How do you grip a surface where greasy side chains lie right beside charged ones? Our site is mostly helical, with alanines, leucines and an isoleucine among arginines and aspartates. Covering the hydrophobic parts can pay, but stripping water from a charge costs energy unless something replaces it.

The target is an aminoglycoside-2''-adenylyltransferase from Novosphingobium: MTLAAPLRSTLLAVADVMAPARHDWWIVASAALALHGVEVGDVRDVDVLIDPRDAAAVLDPLGLKPAVGRSDGRFRSDLFVTWTSAALPIELFAGFDVFDGATWRGVIPTSREPISVGDSIIWVPSRADLHAMLLRFGRDKDIARAALLNPSDPFPSRSGSA

We start from a three-helix minibinder of 66 residues: SEKLARQILKAFKYGFELYRKAIKDSKEFKDLLARFIAQYLRRAKDSISEELAKEFESLLEEVKND

Predicted starting complex, target first:
């Protein structure tokens, strides 16, 4: 797997920033797709889902104050902050909810897979959990991106055999 | 467009596989998947072929009846 240099550099910075975290965290969205080997074009930022209990330990050394994440009627978060000193913007958020057309629902992966980047470990949801997360985001582009996660690995199709 | 819609259909099919294999017995996920298929089909029906619309309808019925 080959990562573009700005993305690789930013992921190494995430590993450093998240070192004091005591709870699970994940790279999500386009950077997570790239870490799974999906061709997503230019990754323009890195989205990191964190536990709100880690917020102070992560943000205080950076001199950052959290804000409530903005919503377009579809997304909200209890905590959202952007850190711009890495090669790409790092967007940290916690307490993440998505509107499913009827109610707001929390979106927390049930798995965490290690991806080695240099000497650091970066955490991503499994392909299955990332697929489910993208469907829950519900925008046409998120759903279309879910199709780029190869359905035959690690979950063989029900509809057929090779 | 037809190309985007086929990608979305593929994603919904994979979501159904996840429901059955990895997130089985999640009524909430099944209901969510059915709702999103129906909502997308409503938005897209006039911009995709009748054949493709029937594929979405077939998948929606399969999800609802599971």
């Amino acid at each position: 797997m080959t990562l573009a240099a700005p993305l690789r550099s930013t992921l190494l910075a995430v590993a450093d920033v998240m070192a004091p975290a005591r709870h699970d965290w994940w790279i999500v969205a386009s950077a997570a797709l790239a870490l799974h080997g999906v061709e997503v074009g230019d990754v323009r930022d890195v989205d990191v889902l964190i536990d709100p209990r880690d917020a102070a330990a992560v943000l205080d050394p950076l001199g950052l104050k959290p804000a409530v994440g903005r919503s377009d009627g579809r997304f909200r978060s209890d905590l959202f902050v952007t850190w711009t000193s890495a090669a790409l913007p790092i967007e940290l958020f916690a307490g993440f909810d998505v509107f499913d057309g009827a109610t707001w629902r929390g979106v927390i992966p049930t798995s965490r897979e290690p991806i080695s980047v240099g000497d650091s470990i970066i955490w991503v949801p499994s392909r299955a959990d990332l697929h489910a997360m993208l469907l829950r985001f519900g925008r046409d582009k998120d759903i279309a991106r879910a199709a780029l996660l190869n359905p035959s690995d690690p979950f063989p199709s029900r509809s057929g055999s090779a | 467009s037809e190309k985007l819609a086929r990608q979305i259909l593929k994603a919904f099919k994979y979501g159904f596989e996840l429901y059955r294999k990895a997130i089985k017995d999640s009524k909430e996920f099944k209901d969510l998947l059915a709702r999103f298929i129906a909502q997308y089909l409503r938005r897209a029906k006039d911009s995709i072929s009748e054949e493709l619309a029937k594929e979405f309808e077939s998948l929606l019925e399969e999800v609802k009846n599971d």

Every structure and outcome here is a model's prediction, and none has been checked at the bench.

The binder's first helix lies against the target's His131, Ile143 and nearby alanines, while its second reaches Asp100, Leu135, Arg136 and Asp140. Residues numbered 100 or above always belong to the target. Each candidate is built on, and compared with, the best design so far, which I'll call the reference.

We begin with K10L and F16M, which together rank worse. Lys10, in the first helix, rests against the target's Ala147, while Phe16 has no lasting contact. Leucine is a plausible neighbour for alanine, but it removes a surface charge. The model cannot place this candidate reliably, so we have no new contacts to explain the loss.

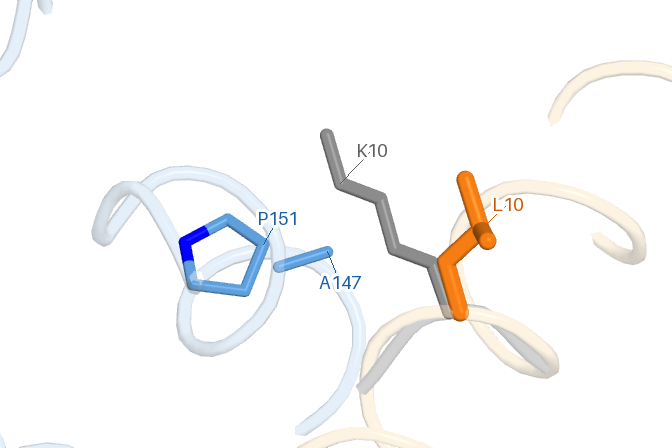
K10L is overlaid on the reference pose near target Ala147 and Pro151, with the old side chain gray, the new one orange and target residues blue. In every panel, a dashed line is a polar contact in that particular model; the text follows the consensus of the predictions, so the two can differ.

Next come Q7I and D46K, and predicted binding is reduced. Gln7 touches the target's Ala144, which should suit a nonpolar isoleucine. The other swap reverses a charge in a binder loop without steady target contact. The resulting pose is uncertain, and neither swap can be singled out.

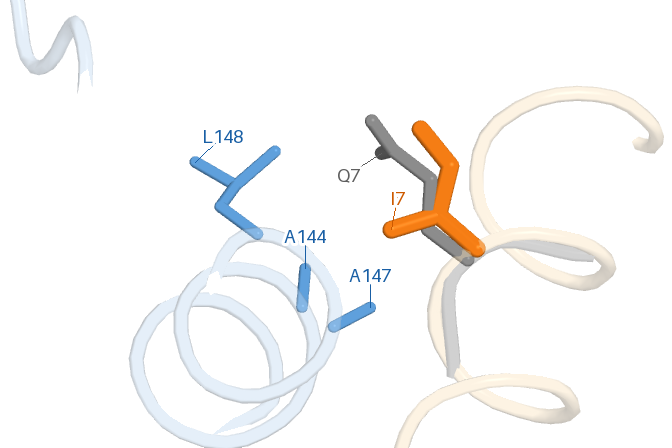
Q7I is overlaid on the reference pose beside target Ala144, Ala147 and Leu148.

Pair Q7I with K21N, and the candidate is inferior by the score, again without a dependable pose. Lys21 makes no steady target contact, though asparagine is a poorer helix former and might unsettle the first helix. It is tempting to blame the shared isoleucine, but we haven't seen it alone.

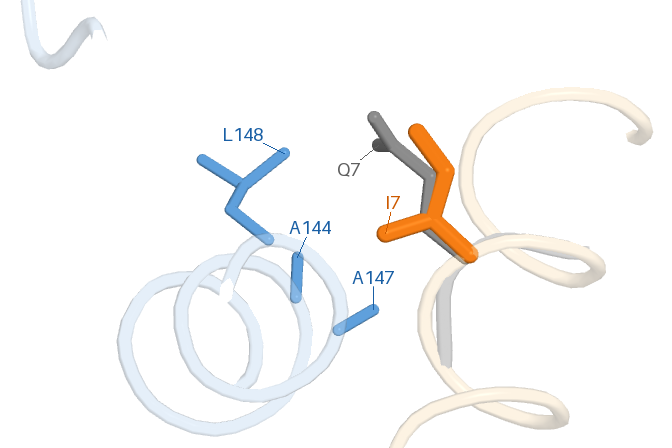
Q7I, from the candidate with K21N, is superimposed near target Ala144, Ala147 and Leu148.

The combination Y14I, R20W and Y40K is predicted to diminish binding. It removes two interface rings: Tyr14 against the target's His131 and Pro151, and Tyr40 against Asp140. Arg20 has no regular partner there. Lysine could in principle pair with Asp140, but no credible pose emerges, and the lost aromatic surface may matter more.

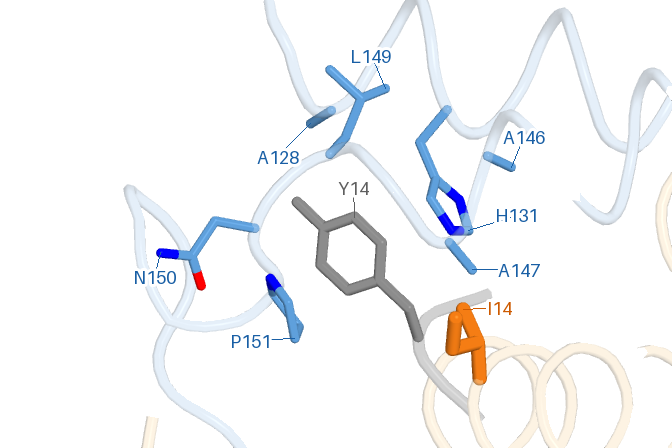
Y14I is laid onto the reference pose among target residues including His131 and Pro151.

With A11F, G15I and K21I, the candidate ranks worse. Ala11 nestles among the target's Ile143, Ala146 and Ala147, its backbone hydrogen-bonded to His131. Gly15 just grazes His131 and Leu135, and Lys21 stays clear. The placement becomes doubtful, perhaps because two bulky side chains now hold the helix away from the target.

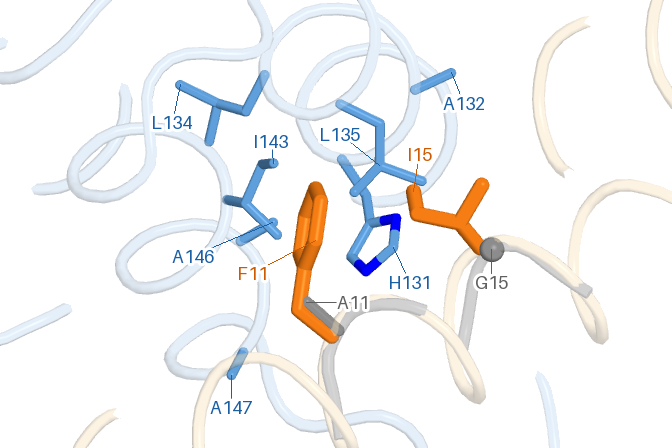
A11F and G15I are overlaid on the reference pose near target His131, Leu135, Ile143, Ala146 and Ala147.

Now take Q7I with F29Y and E51K: predicted binding is improved. Ile7 keeps the contact with the target's Ala144. Tyr29, in the second helix, still touches Ala132 but gives up Leu135, and position 51, in the third, remains out of contact. Elsewhere, the binder's Glu17 meets Pro151, and Gln39 hydrogen-bonds to the backbone of Asp100.

Those additions may help, but Q7I has now appeared with both outcomes, so we can't credit it alone. All three swaps enter the reference.

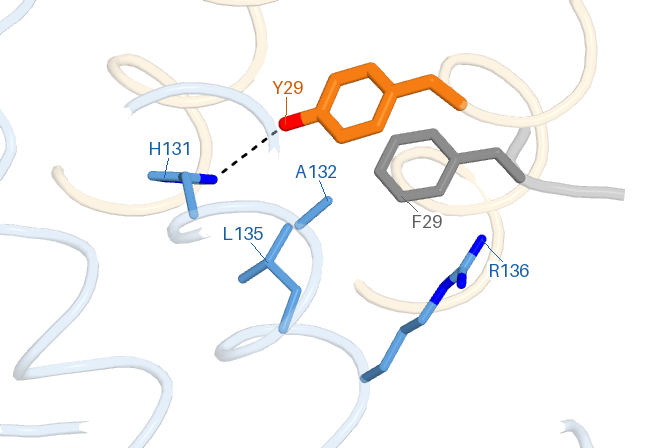
F29Y is shown beside target His131, Ala132, Leu135 and Arg136.

Y14F, Y29V and R43Y together rank far worse. In this reference, Tyr14 lies along the target's Ala147 and residues 149 to 151, Tyr29 covers Ala132, and Arg43 forms a salt bridge with Asp140. We lose a hydroxyl, a ring and a positive charge at once. The broken ion pair is a reasonable suspect, though there is no trustworthy pose to check.

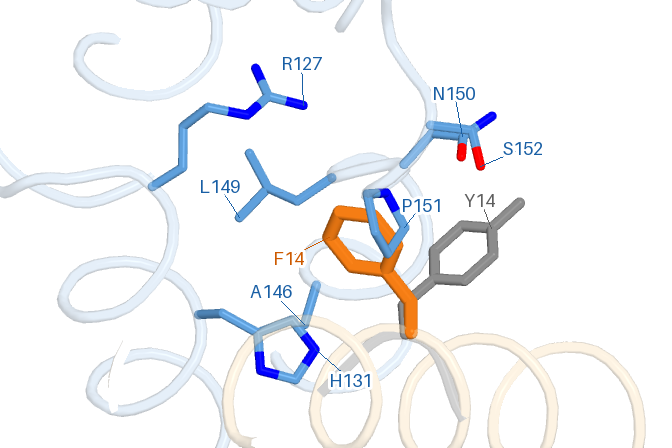
Y14F is superimposed on the reference pose near target His131, Leu149, Asn150 and Pro151.

For F12Y, G15R and L18E, predicted binding is sharply reduced, and the pose is unresolved. Phe12 sits on the target's Leu135 and Ile143, Gly15 skims His131, and Leu18 touches Ala128, His131 and Pro151. These swaps put a hydroxyl and two charges into a largely nonpolar contact, where burial is probably costly.

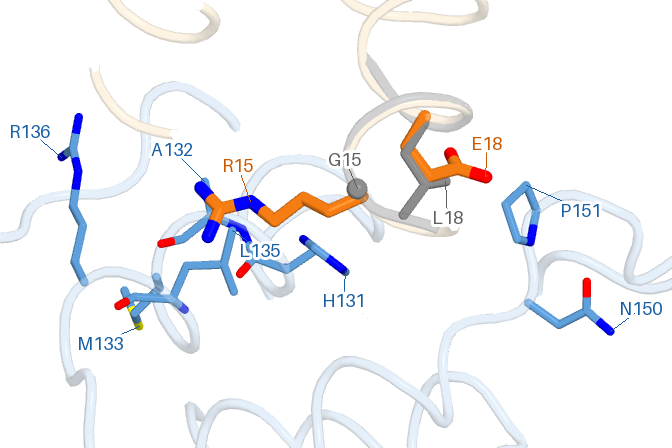
G15R and L18E are overlaid on the reference pose near target His131, Leu135 and Pro151.

Then we have A22E with I23M, which is predicted to boost binding greatly. These positions, where the first helix runs into a loop, previously had no steady target contact, and now each only brushes Ala128. Meanwhile the binder's Tyr14 lets go of Ala147, and Glu17 and Leu18 leave Pro151. The contacts don't account for so large a gain. We carry both swaps forward.

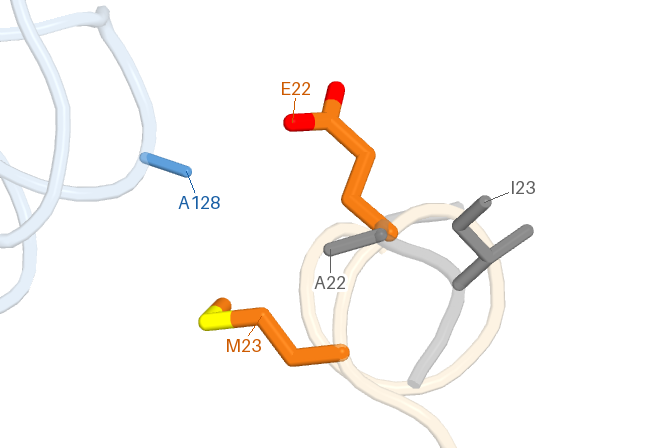
A22E and I23M appear near target Ala128, with the old binder laid onto the new pose.

A candidate bearing F12R, L18I and M23H is far inferior by the score. Phe12's ring, on the target's Leu135 and Ile143, gives way to a charged group. Leu18, against Ala128 and His131, changes its branching, and Met23 had only a faint contact with Ala128. No firm pose results. Arginine on a hydrophobic patch seems the likeliest difficulty.

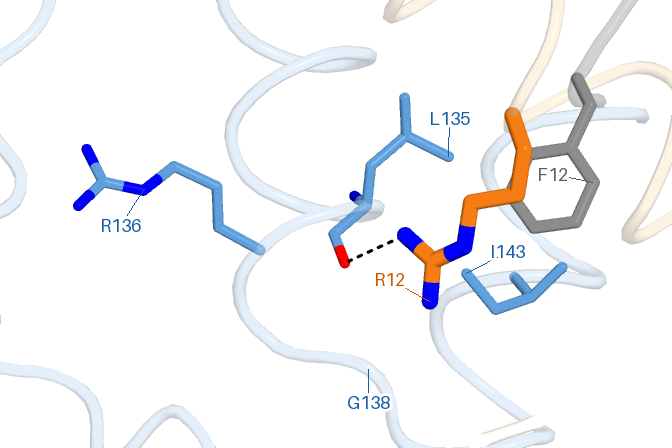
F12R is shown with target Leu135, Arg136, Gly138 and Ile143.

What about R35Y with Y40P? It ranks much worse, and its position on the target is uncertain. Arg35 forms a salt bridge with the target's Asp100, although it also sits near the like charge of Arg105. Tyrosine would remove both the attraction and the repulsion. Proline, meanwhile, replaces the ring against Asp140 and is liable to distort the second helix.

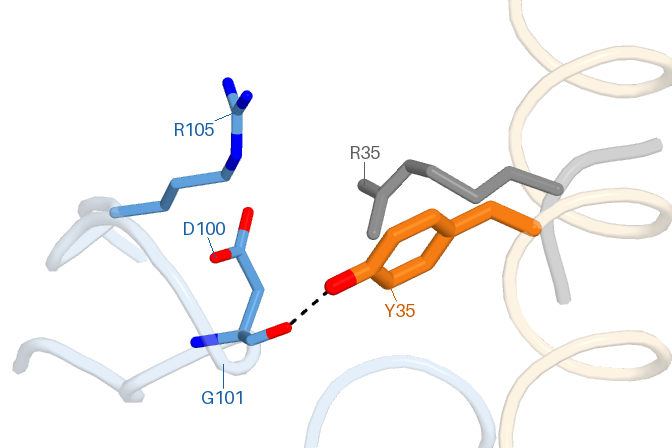
R35Y is shown beside target Asp100, Gly101 and Arg105.

G15L and R35H are predicted to diminish binding severely. Leucine adds bulk where glycine passes close to the target's His131, and histidine, shorter and mostly neutral, is a poor substitute in the salt bridge to Asp100. The model finds no convincing placement. Every larger residue tried at position 15 has accompanied a loss, which suggests limited room, although other swaps always came along.

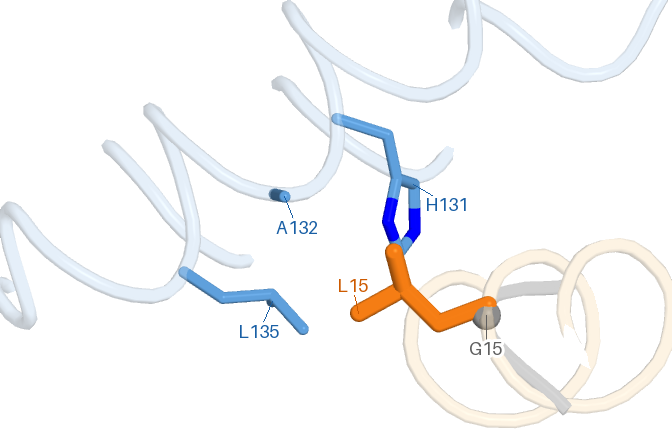
G15L is overlaid on the reference pose beside target His131, Ala132 and Leu135.

With Y14E and R43K, predicted binding is greatly reduced. Tyr14 now spans the target's His131, Leu149, Asn150 and Pro151, and hydrogen-bonds to the Leu149 backbone. Glutamate cannot offer that broad face. Lysine keeps the charge facing Asp140, but lacks arginine's reach and spread of hydrogen-bond donors. Either change might explain why the pose is no longer reliable.

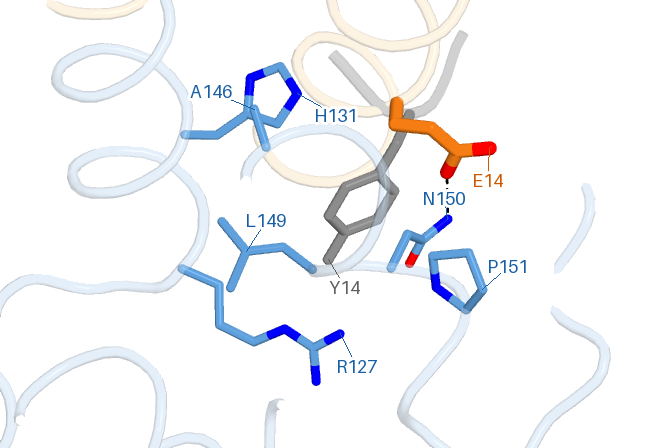
Y14E is shown among target residues including His131, Leu149, Asn150 and Pro151.

The pair L32D and S58D is superior by the score. Leu32, in the second helix, simply leaned on the target's Arg136, whereas Asp32 forms a salt bridge with it. Position 58, in the third helix, has no steady contact before or after. The binder's Gln39 recovers its hydrogen bond to the Asp100 backbone, while Ile8 loses Ala144.

Giving that arginine an opposite charge is the natural explanation, although the swap isn't isolated. Both aspartates join the reference.

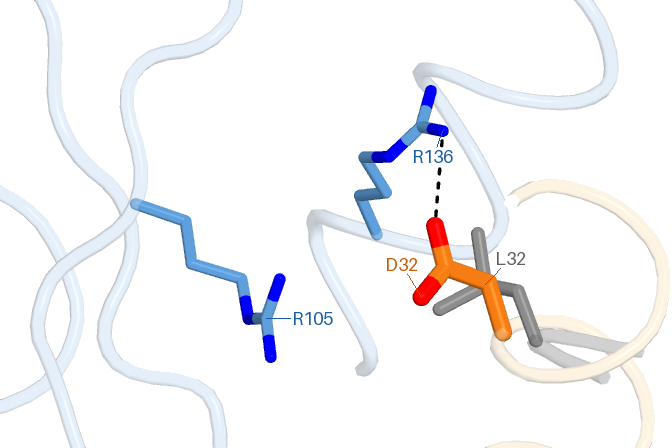
L32D is shown with target Arg105 and Arg136.

I8V with L33M ranks far worse. Ile8 touches the target's Asp140 and Ile143, and the shorter valine reaches only Ile143. Met33 settles against Leu135, which Leu33 only grazed, and the binder's Glu28 gains a salt bridge to Arg136. But Arg43 loses its hydrogen bond to the Gly138 backbone. The fit around Asp140 may therefore matter more than the contacts gained. The reference stands.

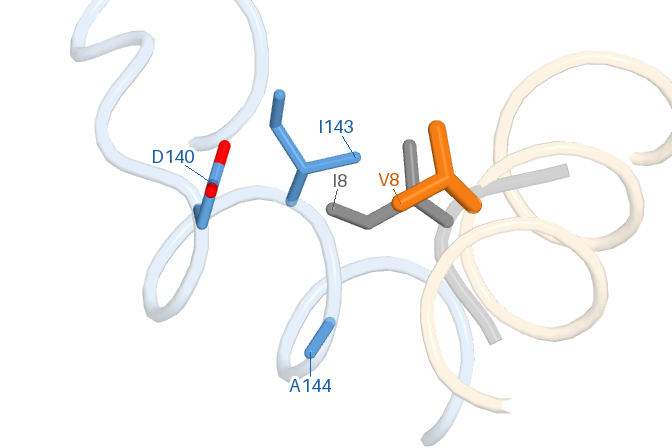
I8V is shown beside target Asp140, Ile143 and Ala144.

Combining A11L, L18Q and F36W gives a candidate that is far inferior by the score, with no clear pose. Leucine may crowd Ala11's niche among the target's Ile143, Ala146 and Ala147, as phenylalanine may have done. Glutamine makes the contact with Ala128 and His131 more polar, and tryptophan enlarges a ring already lying against Leu135 and Arg136.

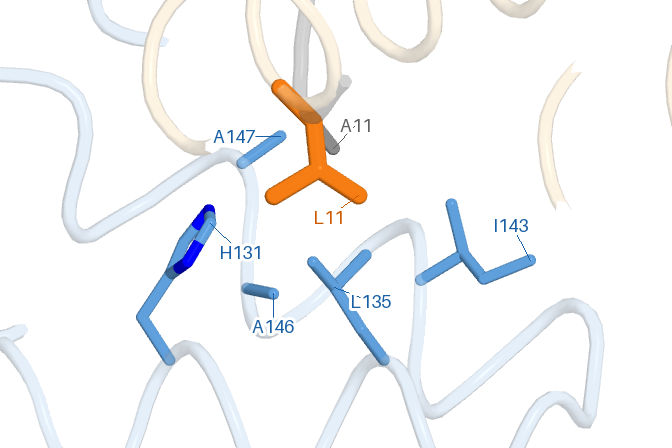
A11L is shown among target His131, Leu135, Ile143, Ala146 and Ala147.

The best design overall therefore carries Q7I, A22E, I23M, F29Y, L32D, E51K and S58D. It ranks far better than the start, and its interface is predicted with confidence.

Here is its sequence: SEKLARIILKAFKYGFELYRKEMKDSKEYKDDLARFIAQYLRRAKDSISEKLAKEFEDLLEEVKND

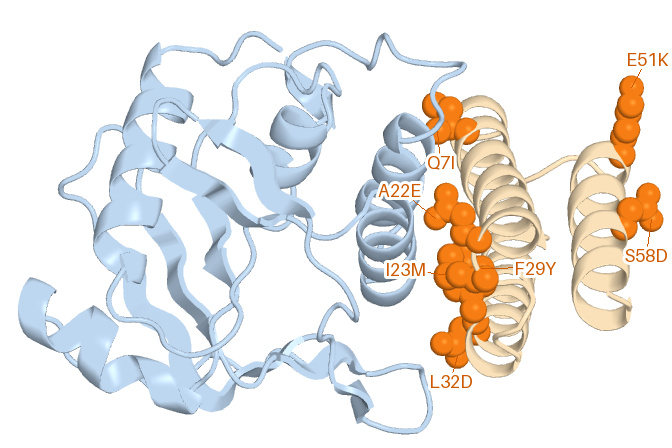
The final complex shows the target in pale blue and the binder in pale orange, with side chains that differ from the start as orange spheres.

So what does this target want? Because the swaps came in groups, these preferences are inferences. On the binder's first helix, the predictions favor nonpolar side chains: Ile7 at the target's Ala144, Ile8 and Phe12 around Ile143, and Leu18 at Ala128 and His131. They favor small residues at positions 11 and 15, and a tyrosine at 14 that can both cover the loop around Pro151 and hydrogen-bond to its backbone.

On the second helix, they favor matched charges, with the binder's Asp32 facing Arg136, Arg35 facing Asp100 and Arg43 facing Asp140. Between these, Phe36 and Tyr40 supply aromatic surface, and Gln39 bonds to the target's backbone. Glu22 and Met23 are worth keeping, even though their benefit is unexplained.

The predictions argue against bulk at positions 11 and 15, polar groups at 12 and 18, a shorter side chain at 8, proline within the second helix, and replacing Tyr14 or either salt-bridging arginine.